# A minibinder at the surface of a DUF4440 protein

We start with a 67-residue minibinder that rests a long loop and neighbouring helices against its target, a DUF4440 domain-containing protein from Actinomycetes.

Here is the binder: MTEEELIRRLARALARAFGIPYGEAARRLEEDPDMGYDSLFESSLYGLSDEQLERYFEIVKENEERR

And here is the target: MRENDEVGQVLELERQLQRAETRRDRSRLVALLADDFVEIGASGVVWTKQSILELLGGESTADGIIEVHDLSGRILDVGVVLVQWTSRRSGRRARRSSIWRRTSDGWELVHHQGTPVVDGPPDRTG

Predicted complex (target, then binder):
Amino acid sequence: MRENDEVGQVLELERQLQRAETRRDRSRLVALLADDFVEIGASGVVWTKQSILELLGGESTADGIIEVHDLSGRILDVGVVLVQWTSRRSGRRARRSSIWRRTSDGWELVHHQGTPVVDGPPDRTG
Amino acid sequence: MTEEELIRRLARALARAFGIPYGEAARRLEEDPDMGYDSLFESSLYGLSDEQLERYFEIVKENEERR
Repeated sequence: MRENDEVGQVLELERQLQRAETRRDRSRLVALLADDFVEIGASGVVWTKQSILELLGGESTADGIIEVHDLSGRILDVGVVLVQWTSRRSGRRARRSSIWRRTSDGWELVHHQGTPVVDGPPDRTG
Repeated sequence: MTEEELIRRLARALARAFGIPYGEAARRLEEDPDMGYDSLFESSLYGLSDEQLERYFEIVKENEERR
């Protein structure tokens, strides 16, 4: 019973992170990201909470939308949830994993990694 | 802003951050498109100033030079 509630809560948080409204809200992001948060980007770049927050706050509003597909979660341990999904943006796909950790006030994102899906291997049509 | 305009802005920022000519920066982006779509939070690239885009590529460069 509680397990389904916790996974559902974490999946909703993962979806909220993808919304432009949330990413424009600096105090919300500070609350959702663990102080030791790390992201391994599609190119292998390591992003930290500081470097992500350093890039937020641009003056123009971007309308880029990242699509969330096949979102699922499972409990790895008490207070630790793994989330997996496939992103799609501008025709590009990546398989993504997130690890969320429970806090006294809710949940925080500890780790994220995206692995690009290679667009259509040549199938020898040319 | 169009995706074409964003790509040109990315190439200029990459060129400045890496200290290379624009043509070379543009070619690198064509050869490695993931360079412009790296982070879960990258949707902000459309909203970043040119200065922030340069900082984005400085972080990328620092990661390539370290480990």

In the binder's loop, Asp38 hydrogen-bonds to the turn at target Ala42 and Ser43, while Asp34 pairs with target Arg92. The binder's third helix reaches toward target Arg23 and Arg89, and its fourth lies across target Val45, Trp47 and Leu55. All structures and binding effects here are model predictions, so experiments could tell a different story.

Mutations always refer to the binder. We compare each candidate with the working design, meaning the best one so far.

## The loop and the helices beside it

We begin with Asp34→Pro and Ile59→Pro. Besides its salt bridge, the aspartate touches target Ala42 and Pro116; the isoleucine rests on target Trp47 and Ser51. Modeling suggests that the binder loses affinity, so we drop both. No reliable pose emerges, though proline could plausibly restrict the loop or disrupt the fourth helix.

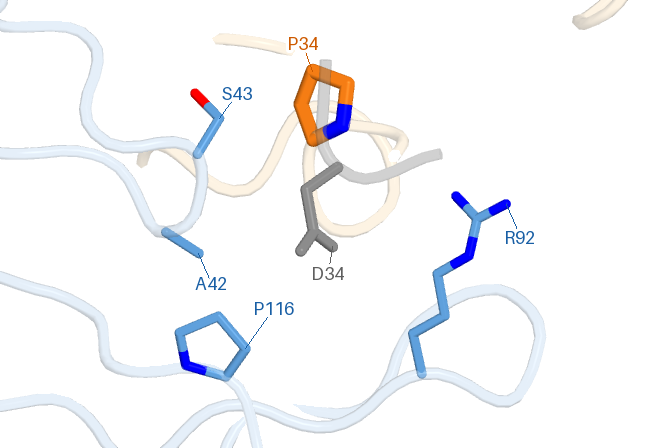
Asp34→Pro beside target Ala42, Arg92 and Pro116, with the old side chain gray, the new one orange and target residues blue. Only one of the repeated predictions is pictured each time, with dashes for its possible hydrogen bonds; the description keeps to bonds found in a majority of the models.

Next come Asp38→Ser at the target's turn, Phe41→Glu against target Arg23 and Ile52, and Arg55→His at a salt bridge to target Glu54. Once these are made, the binder is predicted to grip more loosely, and we leave them behind. Its placement is uncertain, so we cannot say which interaction gives way.

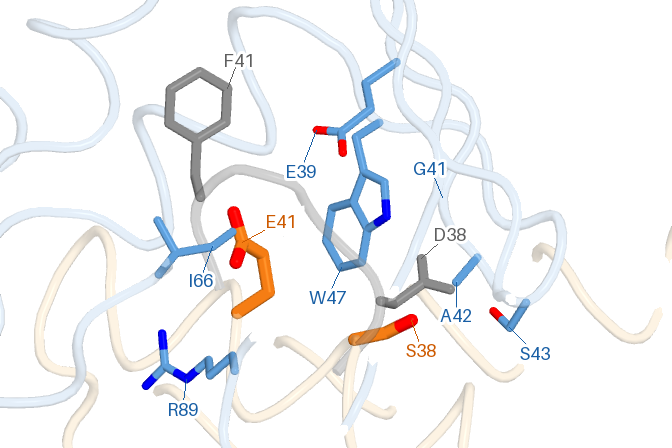
Asp38→Ser and Phe41→Glu, laid onto the earlier pose, with target Glu39, Ala42, Ser43 and Trp47.

Now take Ser44→Asn and Asn63→Lys. The original serine grazes target Leu56, and the original asparagine contacts target Val45 and hydrogen-bonds to the Val46 backbone. One would expect this candidate to bind more weakly, so we pass on it. Without a trustworthy pose, the cause stays open.

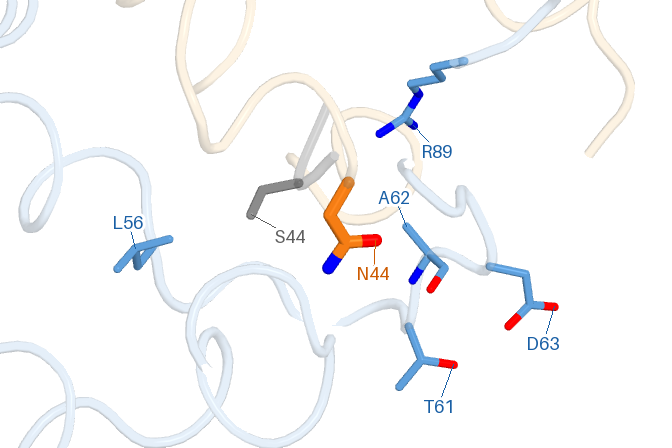
Ser44→Asn, laid onto the earlier pose, with target Leu56, Thr61 and Asp63.

Phe41→Asp replaces the ring against target Arg23 and Ile52, while Ser43→Ile replaces a hydrogen-bond partner of that arginine. This candidate is likely to bind about as well as the working design, which stays. The aspartate pairs with target Arg96, and the isoleucine meets target Arg23 and Ile66. These gains may offset losses, including binder Asp38's backbone bond to target Ala42.

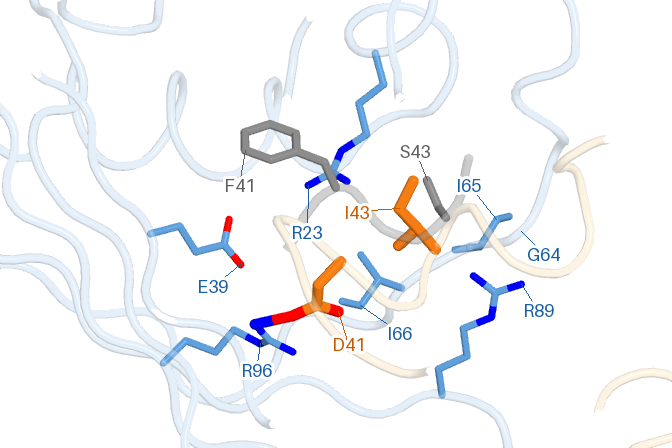
Phe41→Asp and Ser43→Ile with target Arg23, Ile66 and Arg96.

Consider Glu3→Gln, where the first helix brushes target Ser90, and Tyr56→Phe, over target Trp47 and Leu55. With these, the modelled grip is about the same, and neither is adopted. The glutamine finds no lasting partner. Phenylalanine preserves the ring's contacts, suggesting that the tyrosine hydroxyl contributes little.

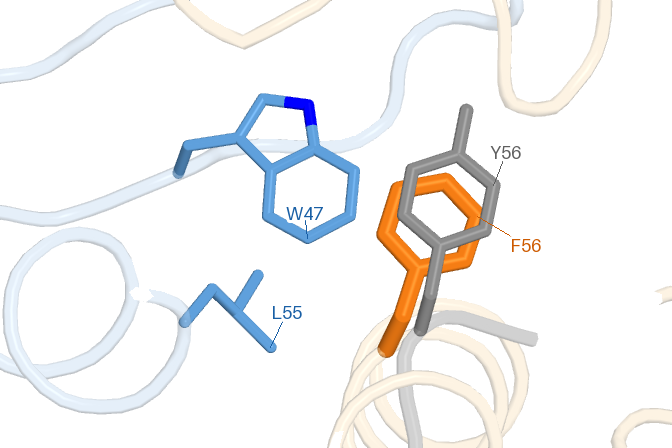
Tyr56→Phe with target Trp47 and Leu55.

## Around target Arg92 and His112

Asp34→Trp changes the loop residue paired with target Arg92, and Met35→Leu changes a neighbour without a stable contact. Under these mutations, interaction is predicted to be favoured, and both enter the working design. The tryptophan spreads across target Ala42, Arg92, Arg93, Ala94 and Pro116, while the leucine only skims target Ser43. The broad ring probably more than repays the lost salt bridge, although we have not seen it alone.

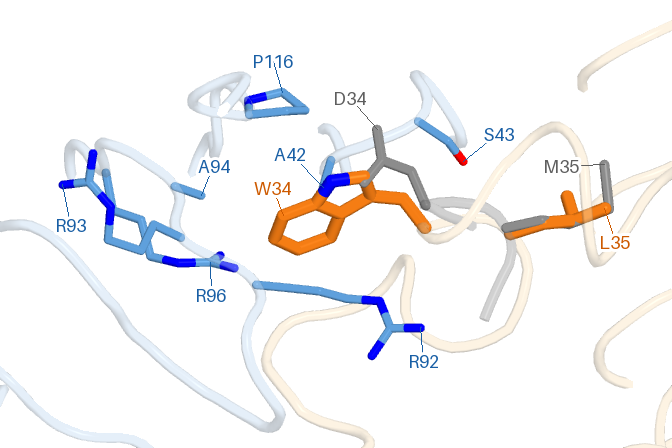
Asp34→Trp and Met35→Leu with target Ala42, Ser43, Arg92, Ala94 and Pro116.

Our next candidate combines Leu40→Met, Gly47→Asn and Arg55→Lys. The leucine lies against target Trp85, Arg96 and His112, the glycine near target Gly58, and the arginine against target Glu54 and Leu55. Modeling suggests that affinity is retained, so the working design stands. Methionine keeps only His112 of those partners, but preserves backbone bonds to target Arg23 and Glu39. Lysine still pairs with target Glu54, and asparagine hardly engages. The surviving polar contacts may explain the tie.

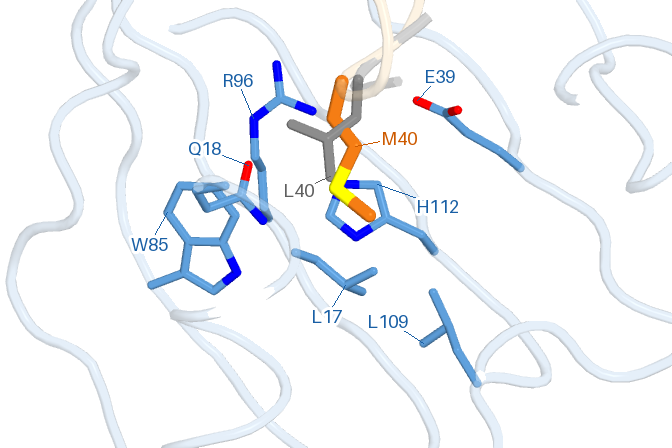
Leu40→Met with target Glu39, Trp85, Arg96 and His112.

Pro33→Lys and Tyr37→Gln change residues that respectively graze and lean on target Arg92, while Arg55→Gln changes the partner of target Glu54. Once they are made, we expect a looser grip, and we keep none. Both new loop residues contact target Arg92, but the Glu54 salt bridge disappears, and binder Asp38 loses bonds to the target's backbone. Either loss could matter.

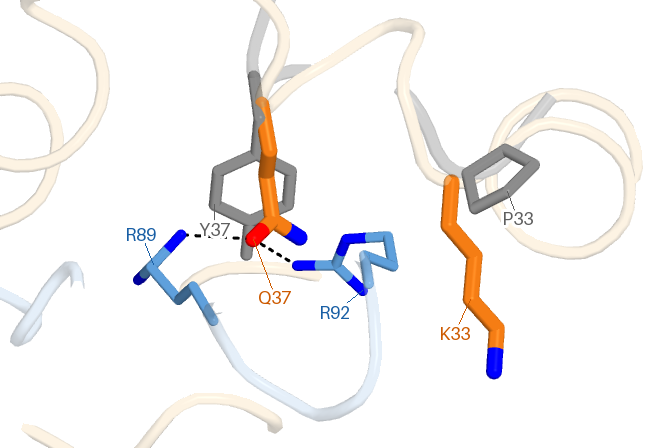
Tyr37→Gln and Pro33→Lys with target Arg89 and Arg92.

Now we combine Tyr37→Phe at target Arg92, Leu40→Met at target Trp85 and His112, and Asn63→Ser at target Val45 and Val46. One would expect tighter binding, and all three carry forward. The new residues stay on target Arg92, His112 and Val45, respectively. Elsewhere, binder Glu3 gains a hydrogen bond to target Ser90, and binder Glu42 a salt bridge to target Arg92. The benefit may therefore be indirect, and no single mutation can claim it.

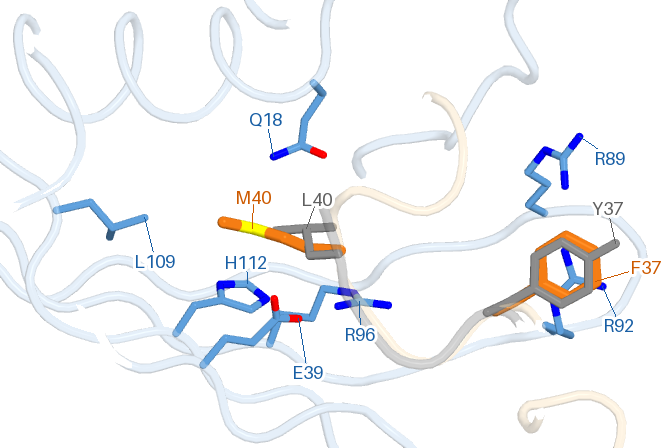
Leu40→Met and Tyr37→Phe with target Glu39, Arg92 and His112.

## Between the target's arginines and leucines

Glu42→Lys reverses a charge beside target Arg92 and Ile66, and Tyr56→Phe returns over target Trp47 and Leu55. This candidate is likely to bind far less avidly, and we discard it. The phenylalanine holds its place, but the lysine has no stable partner, and binder Glu3 loses target Ser90 and Arg92. Since Tyr56→Phe was tolerated earlier, the likelier cause is a positive charge facing arginines.

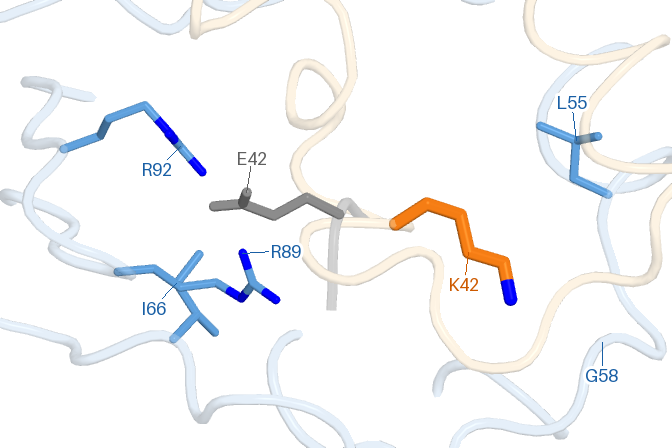
Glu42→Lys with target Ile66, Arg89 and Arg92.

Ser44→Ala changes a residue in glancing contact with target Arg23, Leu56 and Ser60; Phe57→Met changes one with no persistent contact. With this pair, the binder is predicted to grip better, and we keep both. Alanine settles onto target Leu56, plausibly because a methyl group suits both that nonpolar neighbour and the binder's helix. The methionine stays unengaged, though it could act within the binder.

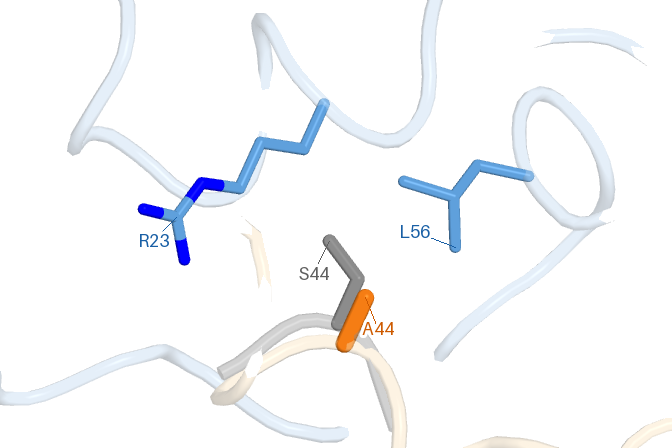
Ser44→Ala with target Arg23 and Leu56.

Next, Trp34→Leu replaces the ring spanning target Ala42, Arg92 and Pro116, and Ser63→His replaces a serine now bonded to the target's Val46 backbone. Under these mutations, the computed interaction is strongly disfavoured, so neither stays. Histidine bonds to the backbone of target Gly44 instead. Leucine reaches only target Ala42 and Pro116, and binder Glu42 loses its salt bridge. Leucine seems too small to cover this patch, although histidine may share the blame.

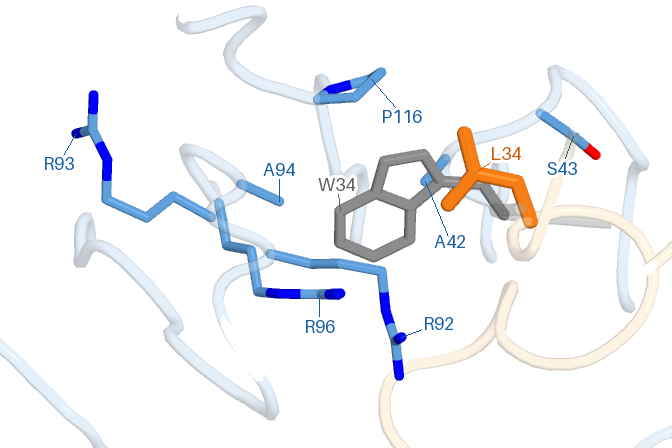
Trp34→Leu with target Ala42, Arg92, Arg93, Ala94 and Pro116.

Glu3→Ser shortens the partner of target Ser90 and Arg92, and Ser43→Asp changes a residue resting on target Gly64. Modeling suggests a large loss of affinity, and we set the pair aside. The aspartate pairs with target Arg89, but the new serine makes no lasting contact. The added salt bridge apparently cannot make up for what is lost.

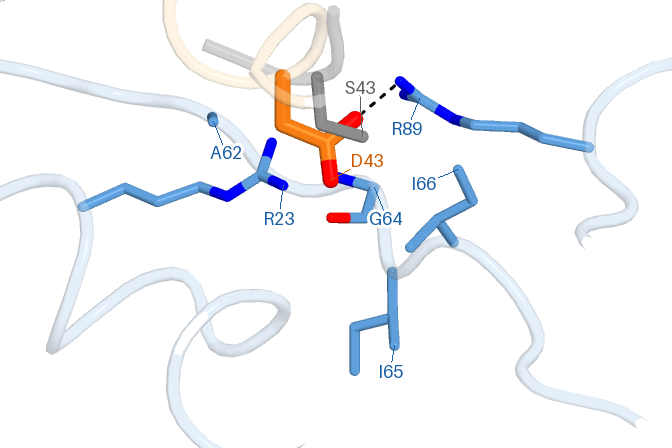
Ser43→Asp with target Arg23, Gly64 and Arg89.

Now consider Glu42→Trp, at target Ile66 and Arg92, with Tyr56→Leu, at target Trp47 and Leu55. Once both are made, the predicted grip is far looser, and the working design stands. Leucine keeps the tyrosine's partners, while tryptophan turns to target Trp47, Leu55 and Leu56. That nonpolar contact looks like a poor trade for the salt bridge, though losing the tyrosine ring may also cost something.

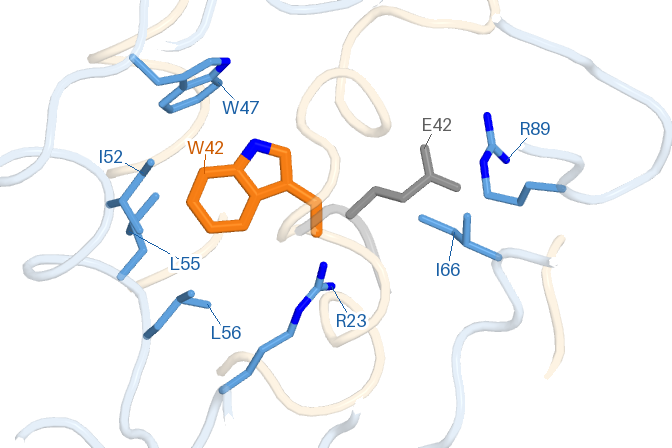
Glu42→Trp with target Trp47, Leu55, Leu56 and Ile66.

## The target's turn and its nonpolar flank

Asp38→Glu lengthens the residue bonded to the target's turn, and Ser39→Lys replaces one that hydrogen-bonds to target Glu39 and touches Trp47. One would expect much weaker binding, so we take neither. Glutamate keeps its bonds to target Ser43 but loses those to Ala42, Gly44 and Trp47, and lysine makes only faint contacts. This stretch appears to need short side chains, with charge alone being insufficient.

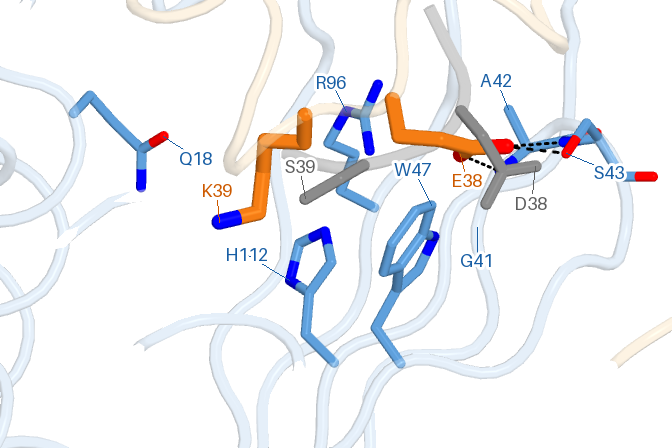
Asp38→Glu and Ser39→Lys with target Gly41, Ala42, Ser43 and Trp47.

Glu3→Met and Glu42→Tyr each replace an acid paired with target Arg92. This candidate is likely to bind far less avidly, and it goes no further. Methionine merely brushes the arginine, while tyrosine lies on target Trp47, Ile52, Leu55 and Leu56. Again, added packing does not seem to replace charge pairing.

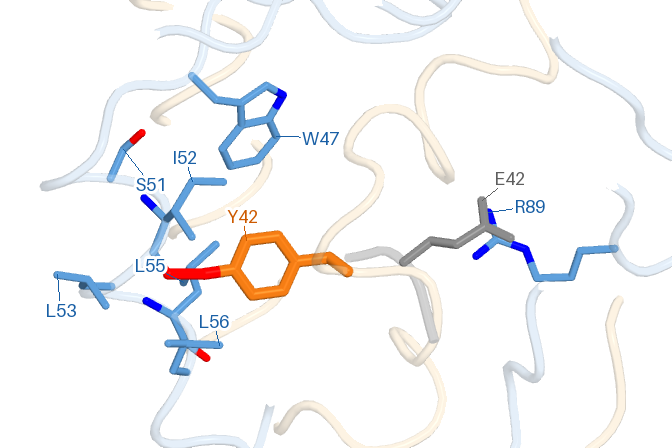
Glu42→Tyr with target Trp47, Ile52, Leu55 and Leu56.

Leu48→Met changes a loop residue on target Leu55, and Glu64→Leu changes a fourth-helix residue without a regular partner. With these, the binder is expected to grip better, and both join the working design. Methionine stays on target Leu55, leucine reaches target Val45, and binder Ser43 regains its bond to target Arg23. Extra nonpolar cover for the valine is a plausible reason, though the mutations are not separated.

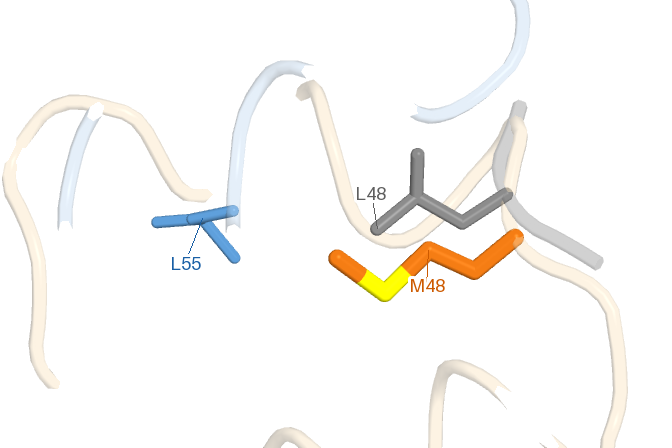
Leu48→Met with target Leu55.

Now take Glu3→His, Leu35→Ile and Asp38→Glu. The original glutamate engages target Arg89, Ser90 and Arg92, the leucine skims target Ser43, and the aspartate holds the turn. Under these mutations, interaction is predicted to be strongly disfavoured, and we keep none. Histidine lacks the salt bridges, isoleucine remains peripheral, and the new glutamate holds part of the turn but loses the hydrogen bond to target Trp47. Lost charge and altered reach could both contribute.

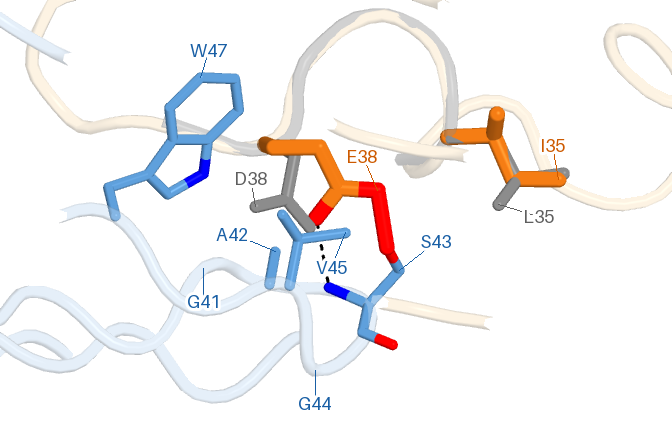
Asp38→Glu and Leu35→Ile with target Ala42, Ser43, Val45 and Trp47.

## The whole interface

The best design overall carries Asp34→Trp, Met35→Leu, Tyr37→Phe, Leu40→Met, Ser44→Ala, Leu48→Met, Phe57→Met, Asn63→Ser and Glu64→Leu. It is predicted to bind far better than the start, with a confidently modelled interface.

Here is its sequence: MTEEELIRRLARALARAFGIPYGEAARRLEEDPWLGFDSMFESALYGMSDEQLERYMEIVKESLERR

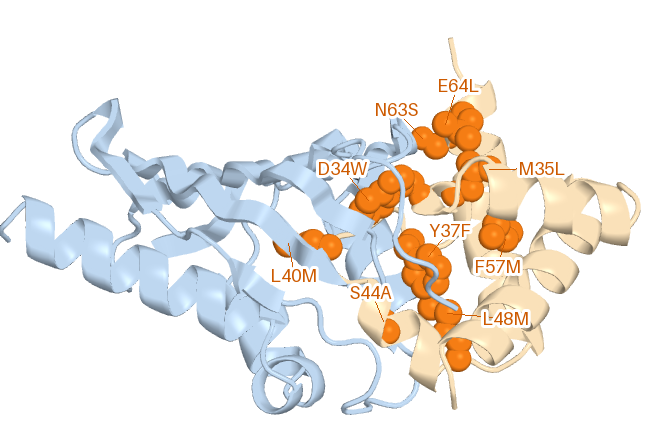
The final complex, with the target pale blue, the binder pale orange and side chains that differ from the start as orange spheres.

So what does this target want? Our mutations came in groups, so these preferences are inferences. In the binder's loop, the predictions favour a broad aromatic at 34, a ring at 37 against target Arg92, and short polar residues, Asp38 and Ser39, at the target's turn and Glu39. Binder position 40 makes its backbone bonds with either leucine or methionine.

They also favour glutamates at binder positions 3 and 42, facing the target's Arg89 and Arg92 patch. Glutamine at 3 is tolerated early, but once the salt bridges form, every candidate replacing either acid fares far worse. Over target Val45, Trp47, Leu55 and Leu56, they favour nonpolar cover from the binder: a small alanine at 44, a ring at 56 and hydrophobic side chains at 48, 59, 60 and 64.

They argue against prolines at binder positions 34 and 59 together, against shrinking Trp34 or lengthening Asp38, and against trading the arginines' acidic partners for bulk or positive charge.